# Substitutions in a nanobody against a Staphylococcus winged helix-turn-helix regulator

Target, a staphylococcal transcriptional regulator (possibly a single domain): QLCNRTLKSKWVLDIIFQLKISSLSFMQLLENIDGINKRILSLTLKKLKNEDIIKLANTEDKKYYLSNYGDTIFLIICELGYWNKENF

Starting nanobody: QVQLVESGGGLVQAGGSLRLSCAASGFTFRIYIMAWYRQAPGKEREWVAAINYPGDMIKYADSVKGRFTISRDNAKNTVYLQMNSLKPEDTAVYYCYVFSLRDYWGQGTQVTVSA

Here is the predicted structure of the unmutated complex.
């Protein structure tokens, strides 16, 4: 299923967590996520946007935020313990 | 059933330090992200810090980075917030929170930082 493969990515989990806390721009995400570079971040955000997990605000700030589906995915991740990292 | 009990708040001068504790019970502590939020009078509750179970994913709000440290003692089911270099702007009720399908909040502990 989509959730299992996408959610095994350390960077995807970090992005989802960051966006659960606050909407963030591309550069803010780049600064906040250890070990990610611009290319990987861009590709990962494109994938998450295509899967309707995140959205990009139609404003001058160009901030990403969790969609309603993405918010539900975050809570499911929490119940499944995916943040515990032994499985990455 | 689920209980989150904050302690350690108080009155402190600017530049001082406090350590908050959150004792957790009534759930499987080790699978959840624990967090601190705060709410100043007349303002919306805002996120401060979060920590996962192993302690290797730790995040802070920009306003507290470098001054606050979140930690957890999993044997005691307790989360801590060490607050250093406190500013009057840090004055708020501090709440312990669990990111789960249910919203579990503590009762809060007051932190007051005088100029």
């Amino acid at each position: 299923q989509l959730c299992n493969r996408t959610l095994k990515s350390k960077w995807v989990l970090d992005i989802i967590f960051q966006l659960k806390i606050s909407s963030l721009s591309f550069m803010q995400l780049l600064e906040n996520i250890d070990g990610i570079n611009k290319r990987i971040l861009s590709l990962t955000l494109k994938k998450l946007k295509n899967e309707d997990i995140i959205k990009l605000a139609n404003t001058e700030d160009k901030k990403y935020y969790l969609s309603n589906y993405g918010d539900t995915i975050f809570l499911i991740i929490c119940e499944l313990g995916y943040w515990n990292k032994e499985n990455f | 059933q689920v209980q989150l009990v904050e302690s350690g708040g108080g009155l402190v001068q600017a530049g001082g330090s406090l350590r908050l504790s959150c004792a957790a019970s009534g759930f499987t502590f080790r699978i959840y992200i624990m967090a601190w939020y705060r709410q100043a009078p007349g303002k919306e509750r805002e996120w401060v810090a979060a920590i996962n179970y192993p302690g290797d994913m730790i995040k802070y709000a920009d306003s507290v980075k470098g001054r606050f440290t979140i930690s957890r003692d999993n044997a005691k089911n307790t989360v801590y917030l060490q607050m250093n270099s406190l500013k009057p702007e840090d004055t708020a009720v501090y709440y312990c929170y669990v990111f789960s399908l249910r919203d579990y909040w503590g009762q809060g502990t007051q932190v007051t930082v005088s100029a």

The site was mostly helical, with a hydrophobic patch (target F17, I21, F74 and L75) bordered by charged D14, K20 and E79. The binder initially covered the patch with I33, W47, A50, M57, F99 and L101. Its Y32 hydrogen-bonded to target E79, and its K59 formed a salt bridge with target D14.

All structures and binding outcomes here were computed, and none was tested experimentally. Numbering is sequential along each chain, with no antibody scheme.

## D56T and L101M

Our model estimated that D56T with L101M boosted binding over the starting design, making this mutant the current lead. In CDR2, D56 had only grazed target K85, whereas T56 hydrogen-bonded to its backbone and packed against E86. In CDR3, M101 kept the leucine's packing on target L75 and E79 but lost a backbone hydrogen bond to E79. Removing an acid near E86 may have helped, though neither substitution was tried alone.

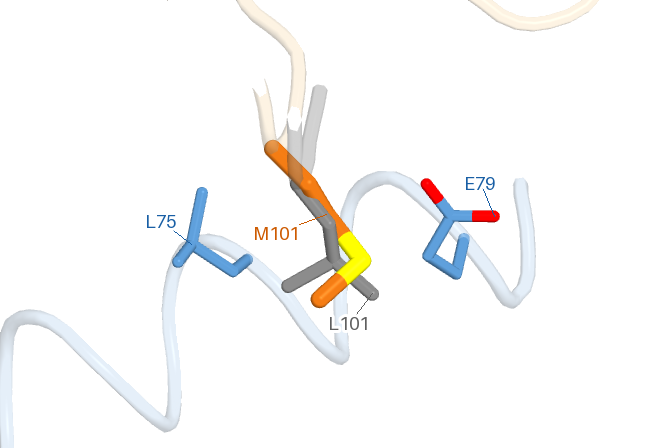
L101M beside target L75 and E79, with the old side chain gray, the new one orange and target residues blue. Dashes in these pictures mark polar contacts in a single prediction; the text goes by what most predictions agree on, which may be fewer bonds.

## F29G

F29G on the binder moved predicted binding up against the current lead and was kept. Neither residue made steady target contact from this CDR1 position, but the pose shifted. Binder I33 traded target W83 for F74, A50 reached I21, and Y37 hydrogen-bonded to the I21 backbone. Binder N52 and P54 lost contacts with target W83 and N84, respectively. Glycine's flexibility may have let the nanobody settle further onto the hydrophobic patch.

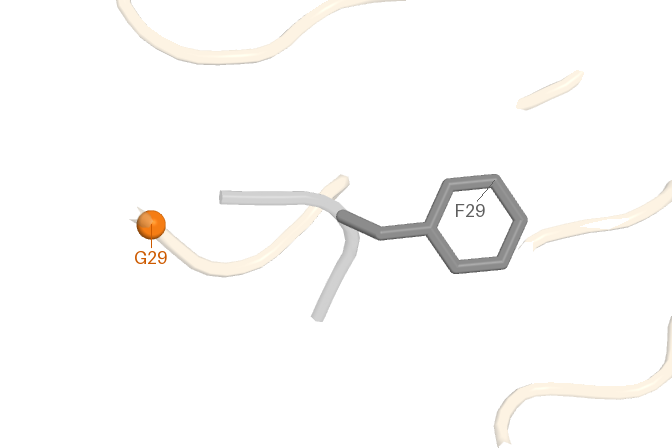
F29G, with the old binder laid onto the new pose and no target residue close enough to draw.

## I33D and A50V

With I33D and A50V, the binder was predicted to grip far worse, and both were dropped. The mutant had no reliable pose. I33 had packed against target F17, K20 and F74, and A50 against F17 and I21. Burying a carboxylate among aromatic rings was probably costly, and valine may have crowded the alanine's space.

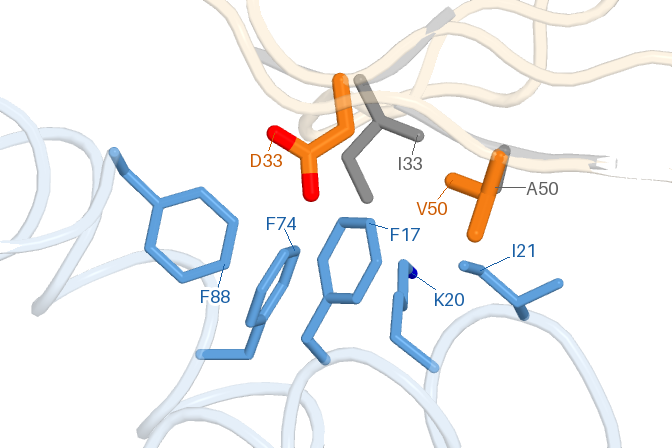
I33D and A50V laid onto the earlier pose, with target F17, I21 and F74.

## R30V and I51V

Predicted affinity after R30V and I51V stood above that of the current lead, so both were carried forward. R30 in CDR1 had by then no steady partner, while the compact, nonpolar V30 packed against target Y82. Position 51 only brushed target F17 with either residue, and binder P54 lost contact with target N87. The Y82 contact was a plausible, unisolated source of the gain.

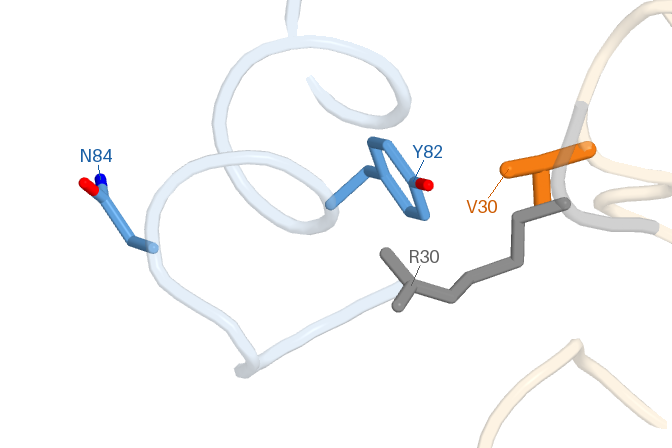
R30V beside target Y82 and N84.

## I33V and Y53L

With I33V and Y53L, affinity was predicted to rise, and this mutant became the current lead. The shorter V33 kept target F17 and F74 while releasing K20 and I21. Y53 had rested on target Y82; L53 instead met N87, which binder P54 also regained. Smaller hydrophobic side chains may have seated CDR2 better against this target loop.

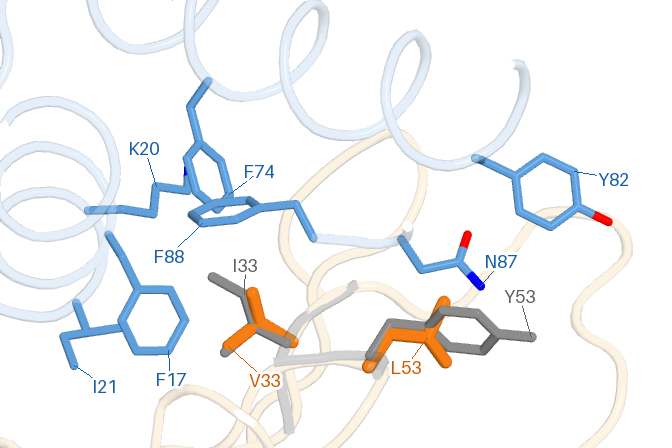
I33V and Y53L among target F17, F74, Y82 and N87.

## L53F and F99H

The modelled interface after L53F and F99H was much less stable, and the current lead stayed. F99 in CDR3 had packed against target K20, F74 and L75; the smaller, more polar histidine missed L75. F53 lost the leucine's contact with target N87, and binder P54 left F88. Either loss of packing could have contributed.

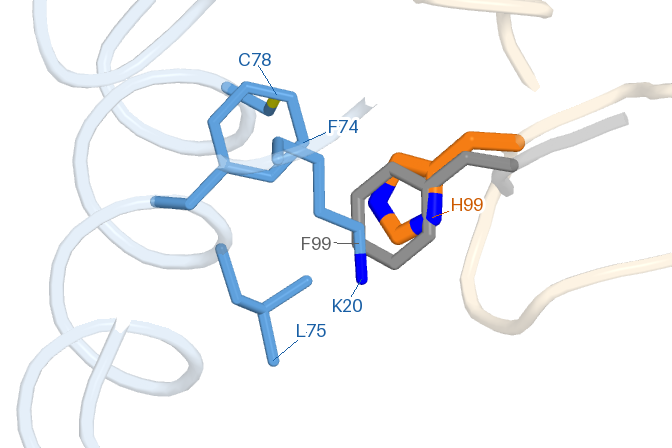
F99H beside target K20, F74 and L75.

## F99I and S100G

Our model estimated that F99I with S100G greatly diminished binding, and neither was kept. I99 reached only target K20, losing F74 and L75, which suggested that hydrophobicity without a ring's reach was insufficient. Position 100 skimmed L75 both before and after. Binder L53 also lost target N87, and M57 lost D14.

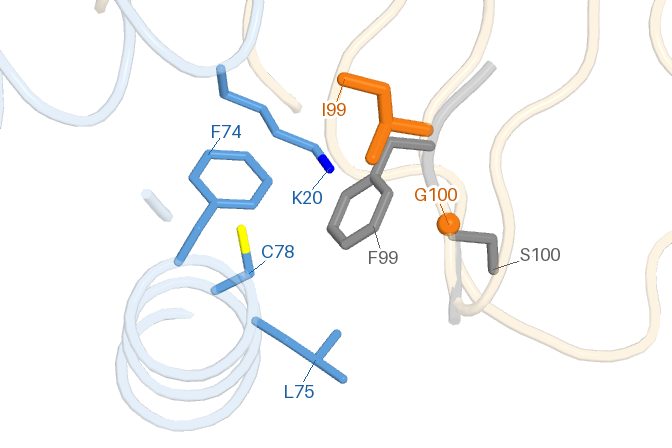
F99I and S100G near target K20, F74 and L75.

## A50V and F99R

A50V and F99R on the binder sent predicted binding far below the current lead, with no dependable pose, and were discarded. Arginine would have placed a positive charge by target K20 and nonpolar F74 and L75. Valine again added bulk where A50 met target F17 and I21, so the cause remained ambiguous.

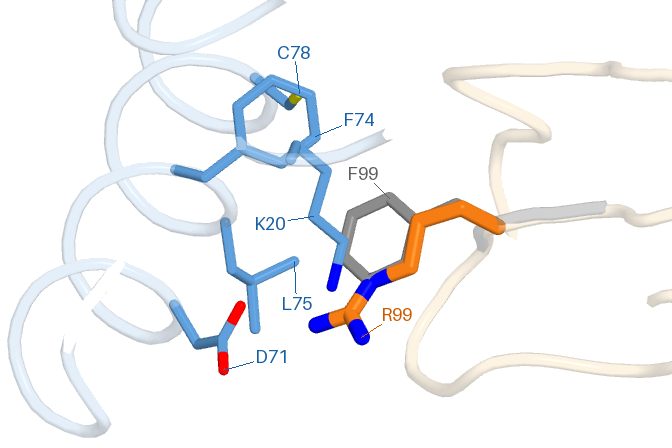
F99R laid onto the earlier pose, with target K20, F74 and L75.

## N52R and L53F

With N52R and L53F, the modelled grip was much worse, and the pair was rejected. N52 had packed against target F17 and F88, but R52 kept only F17. F53 gave up N87 and barely reached K85. Binder P54 lost target N87 and F88, and M57 lost L13, as though the larger side chains had pushed CDR2 away.

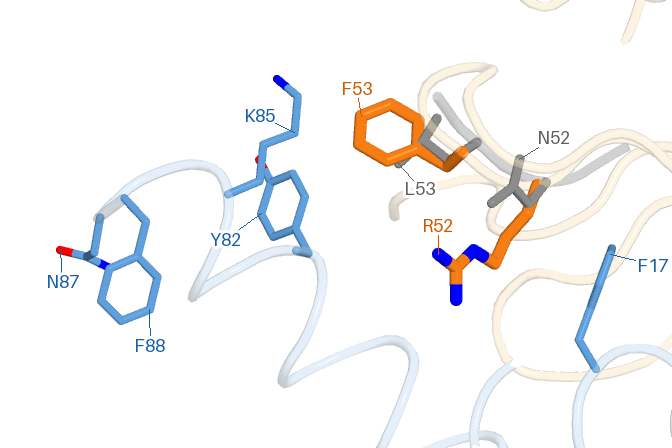
N52R and L53F near target F17, K85, N87 and F88.

## Y32F and D103K

Predicted affinity after Y32F and D103K fell far below that of the current lead, which was retained. No trustworthy pose emerged. Y32 in CDR1 had packed against target C78 and E79 and hydrogen-bonded to E79, probably through the hydroxyl that phenylalanine lacks. D103 in CDR3 had formed a salt bridge with target K20, which lysine would be expected to repel.

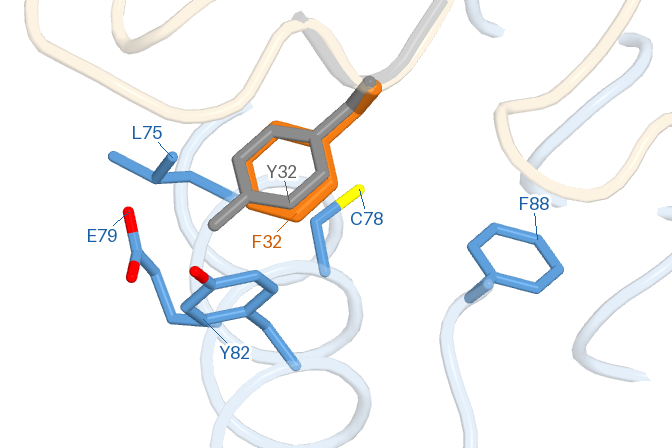
Y32F laid onto the earlier pose, with target C78 and E79.

## Y32E and D103Y

With Y32E and D103Y, affinity was expected to fall sharply, and neither was adopted. The model again could not place the binder confidently. Glutamate would have faced the like-charged target E79, while neutral Y103 could not replace the salt bridge to target K20.

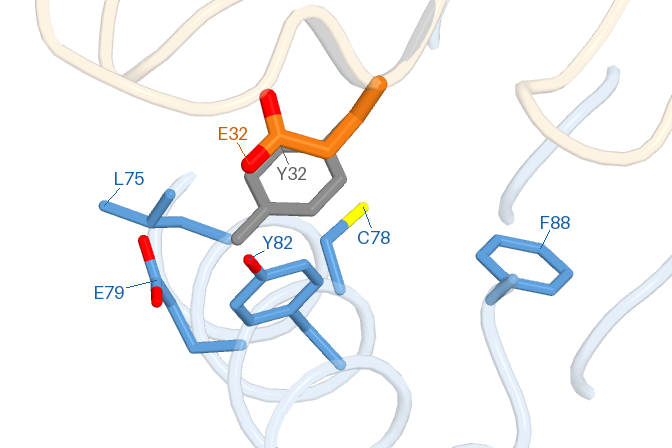
Y32E laid onto the earlier pose, with target C78 and E79.

## V30G and Y32L

The predicted interface after V30G and Y32L was far less stable, so both were set aside. Without a credible pose, the explanation rested on the old contacts. Glycine removed the side chain that had touched target Y82, and leucine offered no side-chain donor for target E79.

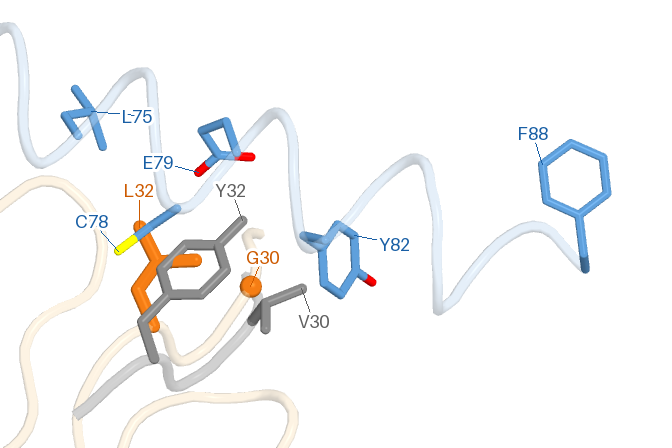
V30G and Y32L near target C78, E79 and Y82.

## Y32N and N52V

Our model estimated that Y32N with N52V severely diminished binding, and the current lead stood. The pose was unresolved. Asparagine can donate hydrogen bonds but was probably too short for target E79, and branched V52 may have fitted poorly against target F17 and F88.

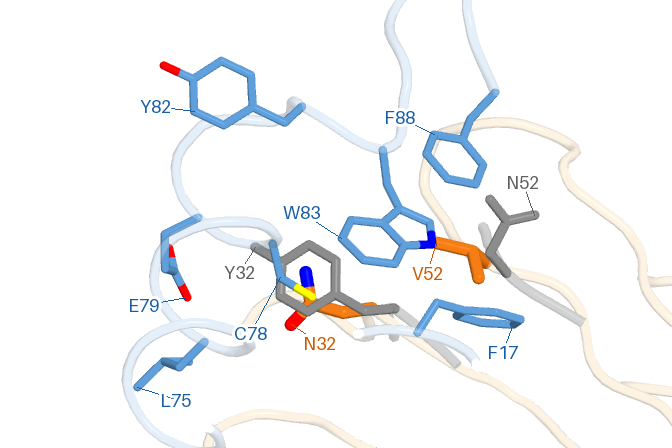
Y32N and N52V near target F17, E79 and F88.

## F99Y

F99Y on the binder left predicted binding roughly flat, and the current lead kept F99. Tyrosine packed against the same target residues, K20, F74 and L75. The six-membered ring seemed to be what mattered, with the hydroxyl tolerated but bringing no clear benefit.

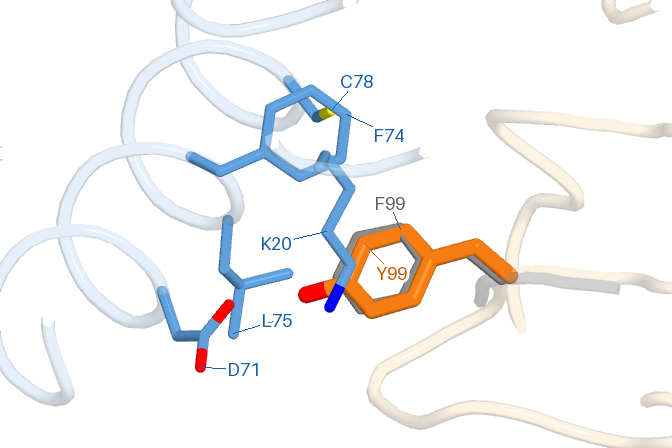
F99Y beside target K20, F74 and L75.

## Y32N

With Y32N alone, the binder was predicted to grip far worse, and the substitution was dropped. N32 kept target C78 but lost both packing and hydrogen bonding to E79. Binder V30, V33 and N52 lost target Y82, F74 and F88, respectively. New contacts, from binder P54 and M57 to target W83 and from F99 to C78, evidently did not compensate. This isolated the tyrosine's importance, plausibly as an anchor for the pose.

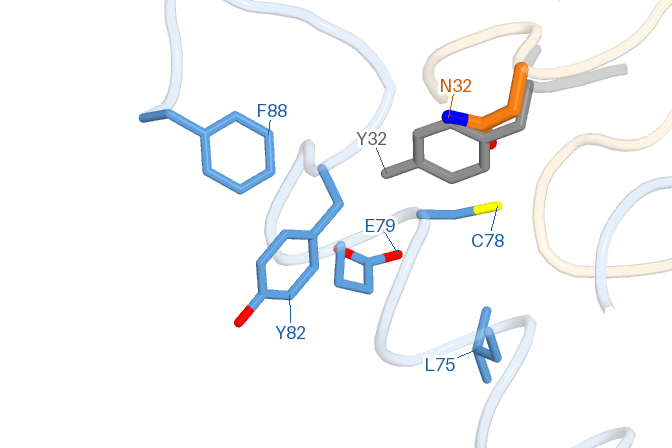
Y32N beside target C78, E79 and Y82.

## Y32W and L53I

Computed affinity after Y32W and L53I stood far below that of the current lead, and both were discarded. W32 packed against target C78, E79 and additionally Y82, but made no hydrogen bond to E79. I53 lost steady contact, although binder T56 picked up target N87. Extra aromatic surface apparently could not offset these losses.

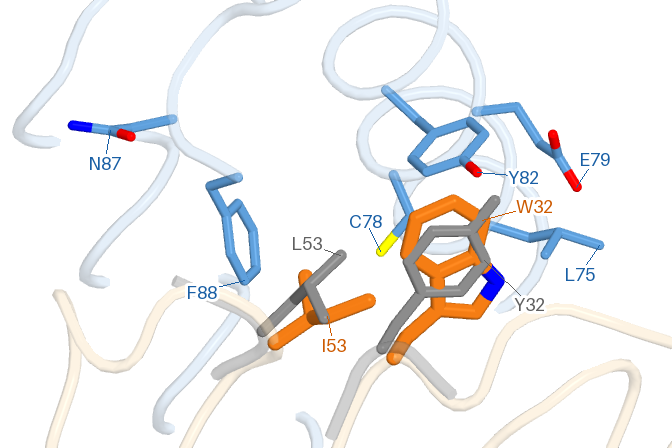
Y32W and L53I near target E79, Y82 and N87.

## M57K and K59Y

With M57K and K59Y in CDR2, affinity was predicted to fall, and the current lead remained. K57 took over the salt bridge to target D14 but surrendered methionine's packing on L13, D14, F17 and F88. Y59 still touched target F17 and Q18, without the lysine's salt bridge or its hydrogen bond to the target N32 backbone. Nearby contacts rearranged, with binder L53 moving from target N87 to Y82. Relocating the charge seemed a poor trade for the lost packing.

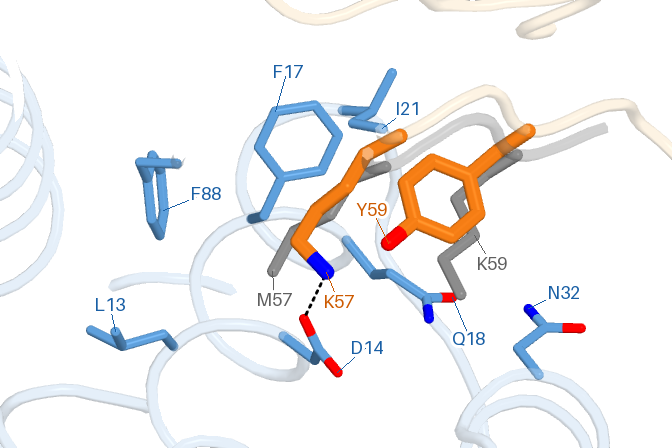
M57K and K59Y among target L13, D14, F17, Q18 and N32.

## A50S and Y97F

The modelled interface after A50S and Y97F was less stable, and neither was kept. S50 held target I21 but lost F17, perhaps because a hydroxyl suited that nonpolar spot poorly. In CDR3, Y97 had only grazed target K20, and F97 had no steady contact.

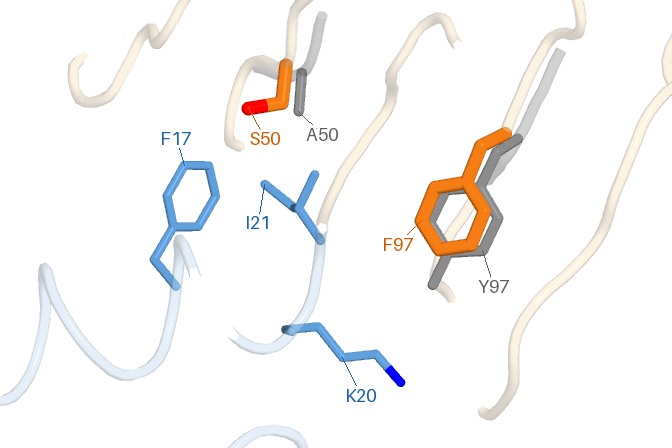
A50S and Y97F near target F17, K20 and I21.

## The final design

The best design overall was the lead established by I33V and Y53L, which also carried F29G, R30V, I51V, D56T and L101M. Its predicted binding was far better than the start's, with moderate confidence in the interface.

Final nanobody: QVQLVESGGGLVQAGGSLRLSCAASGFTGVIYVMAWYRQAPGKEREWVAAVNLPGTMIKYADSVKGRFTISRDNAKNTVYLQMNSLKPEDTAVYYCYVFSMRDYWGQGTQVTVSA

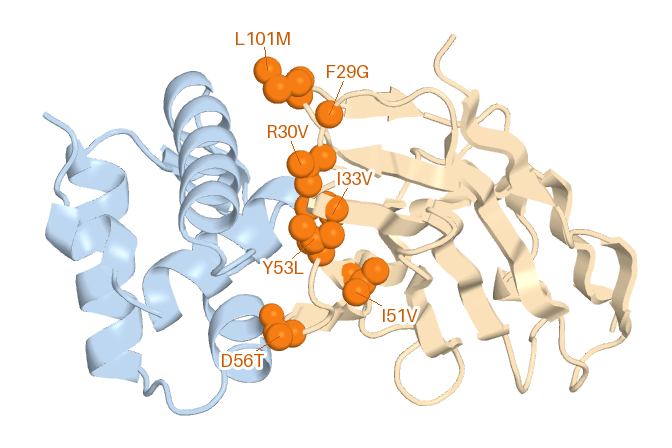
The final complex, with the target pale blue, the binder pale orange and side chains that differ from the start as orange spheres.

## What the target wants

The predictions favored tyrosine at binder position 32, packing on target C78 and hydrogen-bonding to E79, and phenylalanine or tyrosine at 99, against target K20, F74 and L75. Around target F17, they favored compact nonpolar V33 and A50, with N52 and M57 also reaching F88. At the edges, preferred designs had flexible G29, V30 on target Y82 and L53 on target N87. They also paired binder K59 with target D14, and D103 with K20.

The predictions argued against replacing Y32, putting charged or polar side chains into the hydrophobic patch, enlarging positions 50 and 52, swapping L53 for phenylalanine or isoleucine, and removing the acid at 103. Apart from Y32N, these warnings came from paired substitutions, so their individual costs remained uncertain.